# Mutating a nanobody against ribosomal protein uS8

The target is bacterial small ribosomal subunit protein uS8.

Target sequence: MTDPIADMLTRLRNAVAVKKPEVVLPFSAVKFSIAKLLEAEHYIKKAEKIEITARPHIRVELKYENGRPALNHLKRISKPGQKIYVNKENVPRVLNGFGLAIVSTSKGIMSSQQARQDKVGGELMCEIW

Starting nanobody, numbered sequentially along the chain: QVQLVESGGGLVQAGDSLRLSCAASGRTSGDYIVGWFRQALGKEREFVAVIRWSDGNTYYTDSVKGRFTISRDNAKNTVYLQMNSLKPEDTAVYYCARSEWKPGPRILRVSGYDYWGQGTQVTVSS

Structure prediction before any mutation:
């Protein structure tokens, strides 16, 4: 029933809607991997692991260009009660390859482009554009 | 350095077609994107279309999808924007822009492009 990835995406979506400079989330390895991929793909400025009251968190520094958020659209695809899997041949192309699909594979959390190159499939986590 | 020169603008009537050209000079190897942007009087420059040089993949803003086609001619180092079924709302100065391919949202934004042409005026009368 609980979906921490959907919670992460909702918090990011809400923060950009009100133009916050950053968001702080409870840490998990999956969330952090997603955040680092968003950073590498230039959707956020920075993601870093921090501690607040001896508990790990993720600080996401949000990115805006001319008043417009770099994170335009975040869509949760796979859910705990309804997981969506793709093989290497079915990995989607968001915006004809100009957007980002994030896949959880046996080799880690990666972009759909990387999953295709590595010839792996996995769980389609979310789509970003 | 890369220099970009747009051509093909003009005055046409609604429903007409125009083809814009963006000729690049300078040596450009590698994987690039070329985008078309437009700026109507009193408005900010806005994204129209983009093509990725290596694979020819394209993306269009919703208001031109189905009417405009971006294409490339590798031999001439030129990108085209074929504009069909023109509307008065398409009236603007059209700019081509170019950058190395990098993933991310900047490909749809002015800030994502390193080189810009001078622009060519397209005017569509009703």
């Amino acid at each position: 029933m609980t979906d921490p990835i959907a919670d992460m995406l909702t918090r990011l979506r809400n923060a950009v809607a009100v133009k916050k400079p950053e968001v702080v989330l409870p840490f998990s390895a999956v969330k952090f991997s997603i955040a680092k991929l968003l950073e590498a793909e230039h959707y956020i400025k920075k993601a870093e692991k921090i501690e607040i009251t001896a508990r790990p968190h993720i600080r996401v520094e949000l990115k805006y260009e001319n008043g417009r958020p770099a994170l335009n659209h975040l869509k949760r695809i796979s859910k705990p009660g309804q997981k969506i899997y793709v093989n290497k041949e079915n990995v989607p192309r968001v915006l004809n390859g100009f957007g980002l699909a994030i896949v959880s594979t046996s080799k880690g959390i990666m972009s759909s482009q990387q999953a295709r190159q590595d010839k792996v499939g996995g769980e389609l986590m979310c789509e970003i554009w | 350095q890369v220099q970009l020169v747009e051509s093909g603008g003009g005055l046409v009537q609604a429903g007409d077609s125009l083809r814009l050209s963006c000729a690049a000079s300078g040596r450009t190897s590698g994987d690039y994107i070329v985008g078309w942007f437009r700026q109507a009087l009193g408005k900010e420059r806005e994204f129209v279309a983009v093509i990725r040089w290596s694979d020819g993949n394209t993306y269009y803003t919703d208001s031109v999808k189905g009417r405009f086609t971006i294409s490339r001619d590798n031999a001439k180092n030129t990108v085209y924007l074929q504009m069909n079924s023109l509307k008065p709302e398409d009236t603007a100065v059209y700019y081509c822009a170019r950058s190395e391919w990098k993933p991310g949202p900047r490909i749809l934004r002015v800030s994502g492009y390193d080189y810009w042409g001078q622009g060519t005026q397209v005017t569509v009368s009703s």

All structures here are computed, so every effect on binding is a prediction rather than a measurement.

## R52L + P103F

Binder Arg52 in CDR2 rests against target Phe98, and Pro103 in CDR3 against target Glu41. Introduced together, R52L + P103F are predicted to impair binding, and the starting design stays.

The variant has no reliable placement on the target. Leucine may lack arginine's reach, or losing proline may loosen CDR3, but the two effects cannot be separated.

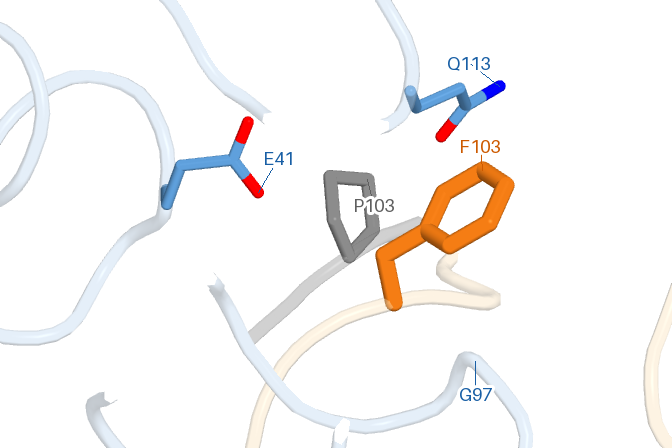
P103F overlaid on the earlier pose near target Glu41, Gly97 and Gln113, with the old side chain gray, the new one orange and target residues blue. Each close-up shows one of several predicted models, with close polar atoms joined by dashes; the text follows the consensus of the predictions, so the two can differ.

## I33Q

Binder Ile33 in CDR1 only grazes target Phe98. By the model's reckoning, the I33Q variant is a weaker binder than the starting design, and it is set aside.

Its position on the target is uncertain. A polar amide is probably a poor substitute for hydrocarbon beside an aromatic ring.

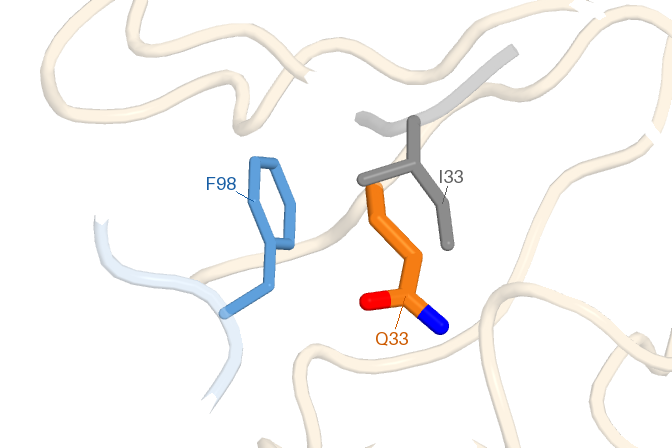
I33Q beside target Phe98.

## T58S + R109M + S111D

The backbone of binder Thr58 in CDR2 hydrogen-bonds to target Asn96. In CDR3, Arg109 bonds to target Asn72 and the Pro69 backbone, and Ser111 to target Glu65. Carrying T58S + R109M + S111D, the modelled complex appears less stable, so the starting design remains.

No dependable pose emerges. Methionine cannot replace arginine's hydrogen bonds, and aspartate may repel target Glu65, though neither can be blamed individually here.

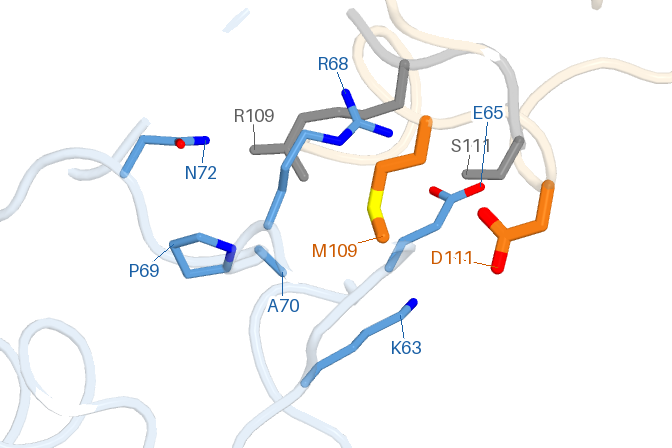
R109M + S111D with target Glu65, Arg68, Pro69 and Asn72.

## G30S + R106Q + I107L

Binder Gly30 in CDR1 has no consistent target contact. In CDR3, Arg106 brushes target Glu65, and Ile107 lies against target Phe98. For predicted binding, G30S + R106Q + I107L are beneficial, and this variant becomes the best design so far.

Ser30 makes no lasting contact either, Gln106 lightly touches target His42 and Glu65, and Leu107 stays against Phe98, while binder Arg52 loses that ring. Leucine may fit better, but these contacts do not clearly explain the gain.

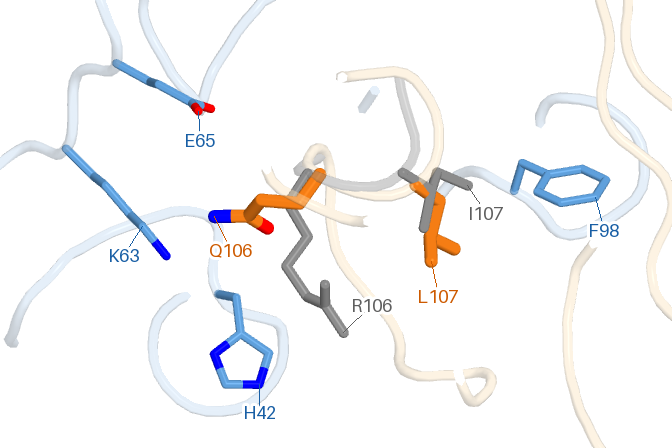
I107L + R106Q with target His42, Glu65 and Phe98.

## S111D

Binder Ser111 still hydrogen-bonds to target Glu65. After S111D alone, predicted binding deteriorates sharply against the best design so far, and serine is kept.

The model finds no convincing arrangement. A hydroxyl can donate a hydrogen bond to glutamate, whereas aspartate brings a second negative charge. That repulsion may also have hurt the earlier variant containing S111D.

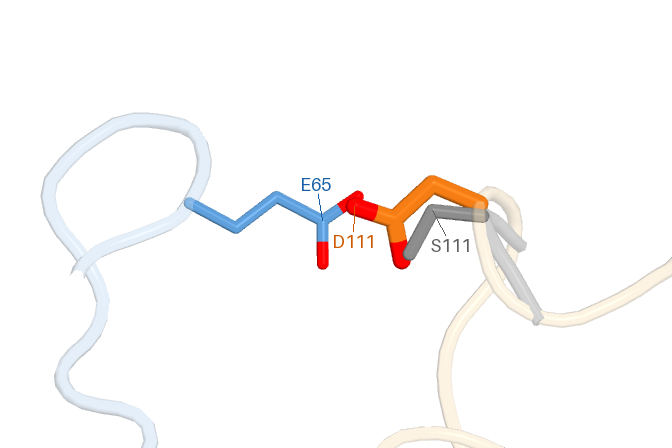
S111D overlaid on the earlier pose beside target Glu65.

## R109E

Binder Arg109 hydrogen-bonds to the backbone of target Pro69. When introduced into the best design so far, R109E is expected to impair binding, so arginine stays.

The complex cannot be placed with confidence. Like methionine before it, glutamate cannot donate a side-chain hydrogen bond to a backbone carbonyl, and its charge may also sit badly near target Glu65.

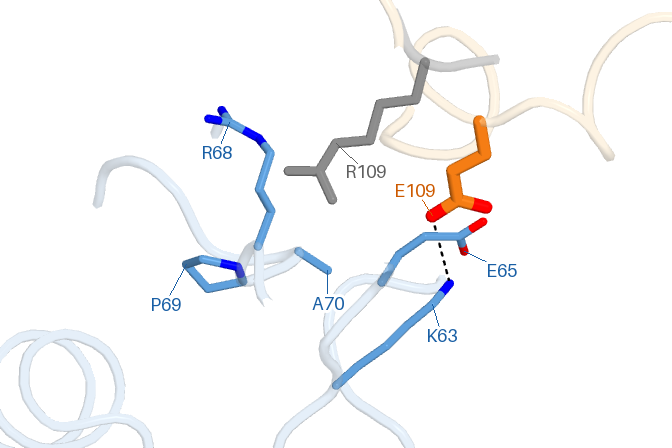
R109E with target Glu65, Arg68 and Pro69.

## I33L + P105L

Binder Ile33 is at the edge of target Phe98, while Pro105 in CDR3 lies against target Tyr43 and Ala70. The model rates the I33L + P105L variant a stronger binder, making it the best design so far.

The pose shifts. Leu33 settles against target Phe98, while Leu105 has no consistent contact. Binder Arg52 regains Phe98, and Asn57 adds contact with that ring and a further hydrogen bond to target Asn96. Binder Arg109 and Ser111 lose their bonds to target Pro69 and Glu65.

Closer packing around Phe98 plausibly outweighs those losses, although either mutation could drive the shift.

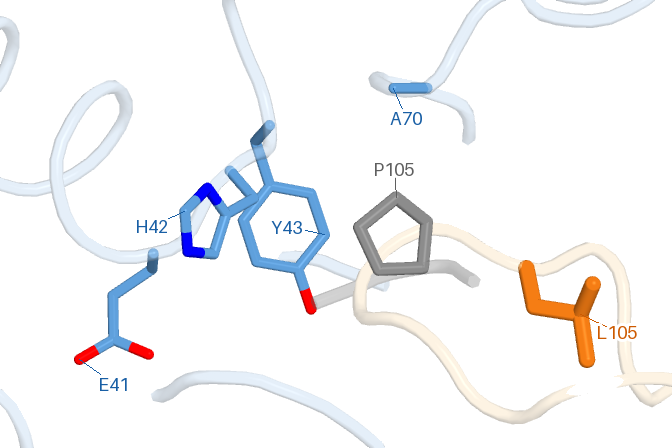
P105L with target Glu41, His42, Tyr43 and Ala70.

## Q106S

In the shifted pose, binder Gln106 lies against target Asn72. With Q106S, the computed complex appears less stable than that of the best design so far, and glutamine is retained.

Ser106 makes no steady contact. It is polar like glutamine, but probably too short to reach the target.

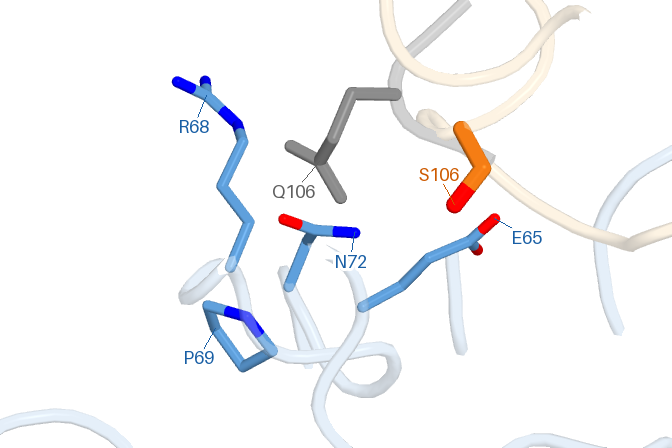
Q106S with target Glu65, Arg68, Pro69 and Asn72.

## L33Y + R109L

Binder Leu33 sits against target Phe98, and Arg109 now lies close to the like-charged target Arg68. L33Y + R109L prove very harmful to predicted binding, and neither is carried forward.

There is no trustworthy pose to inspect. Removing a like charge might seem helpful, but tyrosine may crowd the space that leucine fills at position 33, or Arg109 may have a role that its contacts do not reveal.

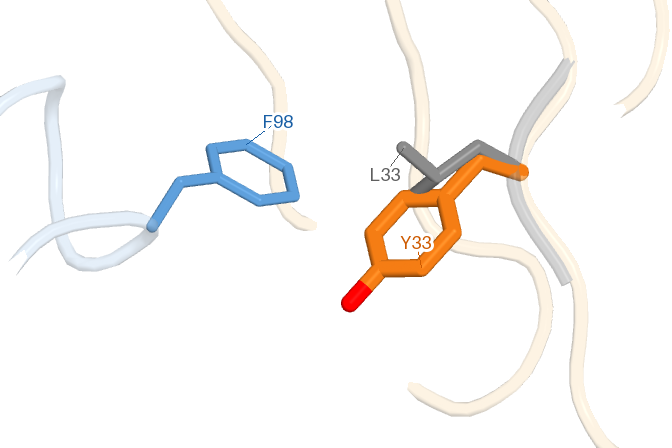
L33Y overlaid on the earlier pose beside target Phe98.

## Y59S

Binder Tyr59 in CDR2 covers target Leu95 and Phe98. After Y59S, modelled binding falls far below that of the best design so far, so tyrosine stays.

The variant has no well-defined pose. Serine keeps a hydroxyl but loses the ring, suggesting that these two hydrophobic target residues need a broad surface to lie against.

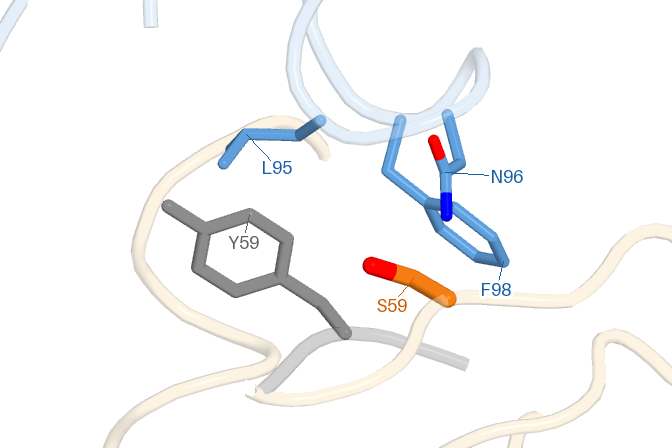
Y59S with target Leu95, Asn96 and Phe98.

## E100Q

Binder Glu100 in CDR3 makes no regular contact with the target. Introducing E100Q is predicted to improve binding, and the variant becomes the best design so far.

Gln100 has no regular contact either, so the contacts do not explain the result. Removing a negative charge might affect the loop's shape or longer-range electrostatics.

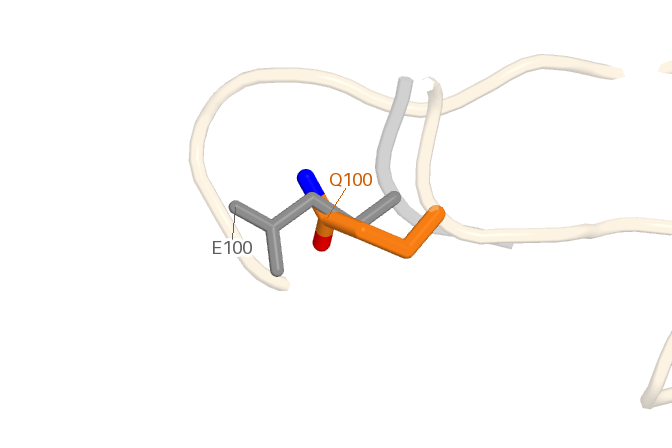
E100Q, with no target residue close enough to be drawn.

## K102S

Binder Lys102 in CDR3 rests against target Glu65 and forms a salt bridge with it. By the model's estimate, the K102S variant binds more strongly, and it takes over as the best design so far.

Ser102 only skims target Glu65, so the gain comes despite a lost salt bridge and has no evident source in these contacts. Such a bridge may barely repay the cost of stripping water from its charges and immobilizing a long side chain.

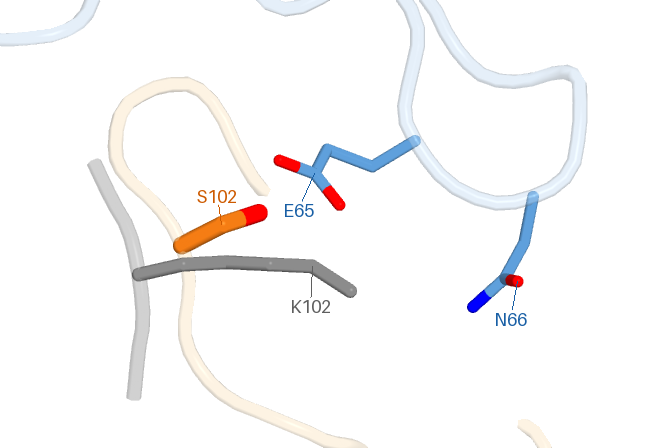
K102S with target Glu65 and Asn66.

## N57P + T58Y

Binder Asn57 in CDR2 hydrogen-bonds to target Asn96, including its backbone, and touches target Phe98. Binder Thr58 bonds to Asn96 through its own backbone. Carrying N57P + T58Y, the predicted complex looks much less stable than that of the best design so far, and both are dropped.

Tyr58 preserves the backbone bond, and Pro57 still meets Phe98, but the hydrogen bonds from position 57 vanish. Proline has no donor to offer, making this the likelier cause, though neither mutation is tested alone.

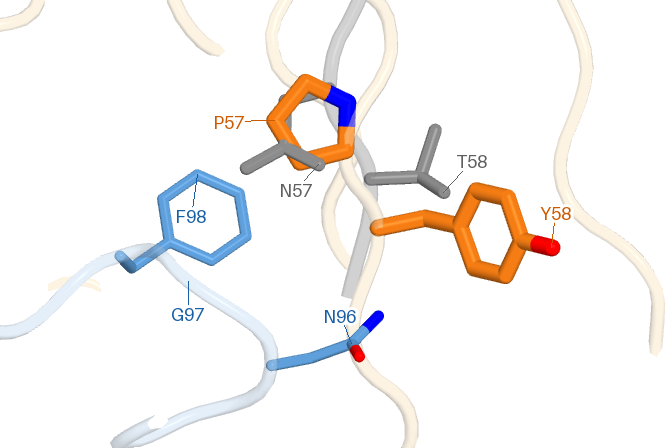
N57P + T58Y with target Asn96, Gly97 and Phe98.

## W101N + L107Y

Binder Trp101 and Leu107 in CDR3 both press against target Phe98. For predicted binding, W101N + L107Y are severely harmful, leaving the best design so far unchanged.

No reliable pose is found. Asparagine removes a large nonpolar surface, while tyrosine adds bulk and a hydroxyl. Either could disrupt the fit around Phe98.

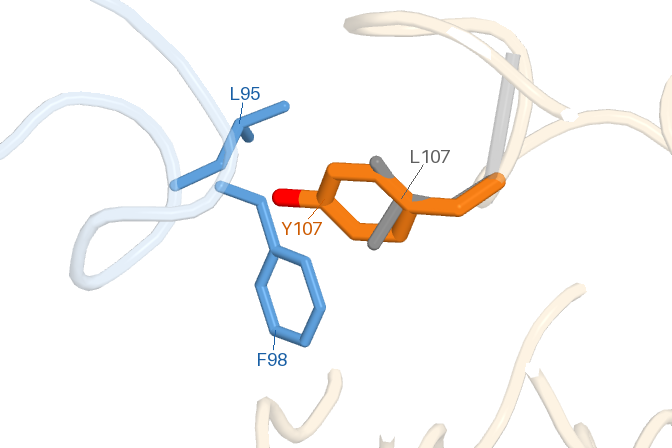
L107Y overlaid on the earlier pose with target Leu95 and Phe98.

## G104W + L107F + R109W

In CDR3, the backbone of binder Gly104 hydrogen-bonds to target Asn72, Leu107 contacts target Phe98, and Arg109 grazes target His73. After G104W + L107F + R109W, computed binding is much worse than for the best design so far, and the variant is discarded.

Its placement is unresolved. The added rings may overcrowd the interface, and replacing glycine may restrict a backbone shape that the loop needs.

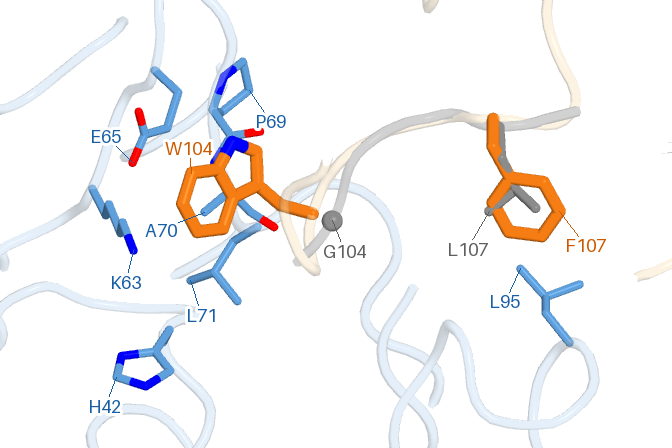
G104W + L107F overlaid on the earlier pose with target His42, Glu65, Pro69, Ala70 and Leu95.

## What the predictions favor

The best design overall carries G30S + I33L + E100Q + K102S + P105L + R106Q + I107L. It is predicted to bind far better than the starting nanobody, with a confidently modelled interface.

Final sequence: QVQLVESGGGLVQAGDSLRLSCAASGRTSSDYLVGWFRQALGKEREFVAVIRWSDGNTYYTDSVKGRFTISRDNAKNTVYLQMNSLKPEDTAVYYCARSQWSPGLQLLRVSGYDYWGQGTQVTVSS

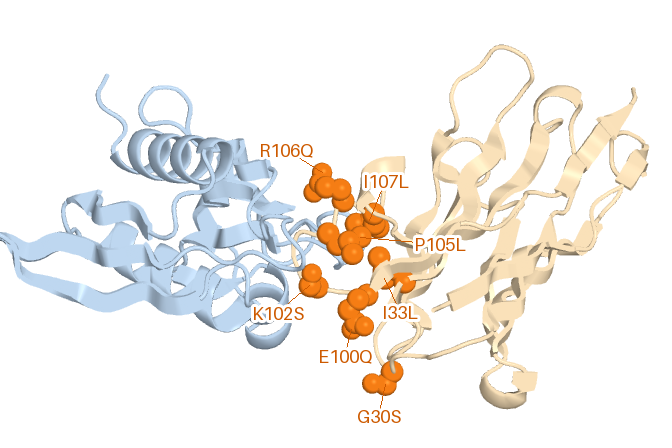
The final complex, with the target pale blue, the binder pale orange and side chains that differ from the start as orange spheres.

The predictions favor a close fit around target Phe98, supplied by binder Leu33, Val50, Arg52, Asn57, Tyr59, Trp101 and Leu107. Single mutations support a nonpolar side chain at 33 and a large ring at 59, which also covers target Leu95. Leucine at 107 and tryptophan at 101 are supported only by combined changes.

Polar contacts complete the modelled interface. Binder Asn57 and the Thr58 backbone hydrogen-bond to target Asn96, the Gly104 backbone to target Asn72, and the Ser111 backbone to target Arg68, which also forms a salt bridge with binder Asp114. Binder Gln106 has the length to touch target Asn72 and bond to His73, while Pro103 rests against target His42 and Tyr43.

Neutral residues are favored over the original charges at binder positions 100 and 102. The predictions argue against acids at 109 and 111, at least in the earlier pose, and against shortening the side chains at 59 or 106. More tentatively, they favor keeping the hydrogen-bonding amide at 57 and avoiding aromatic bulk at 33, 104 and 107.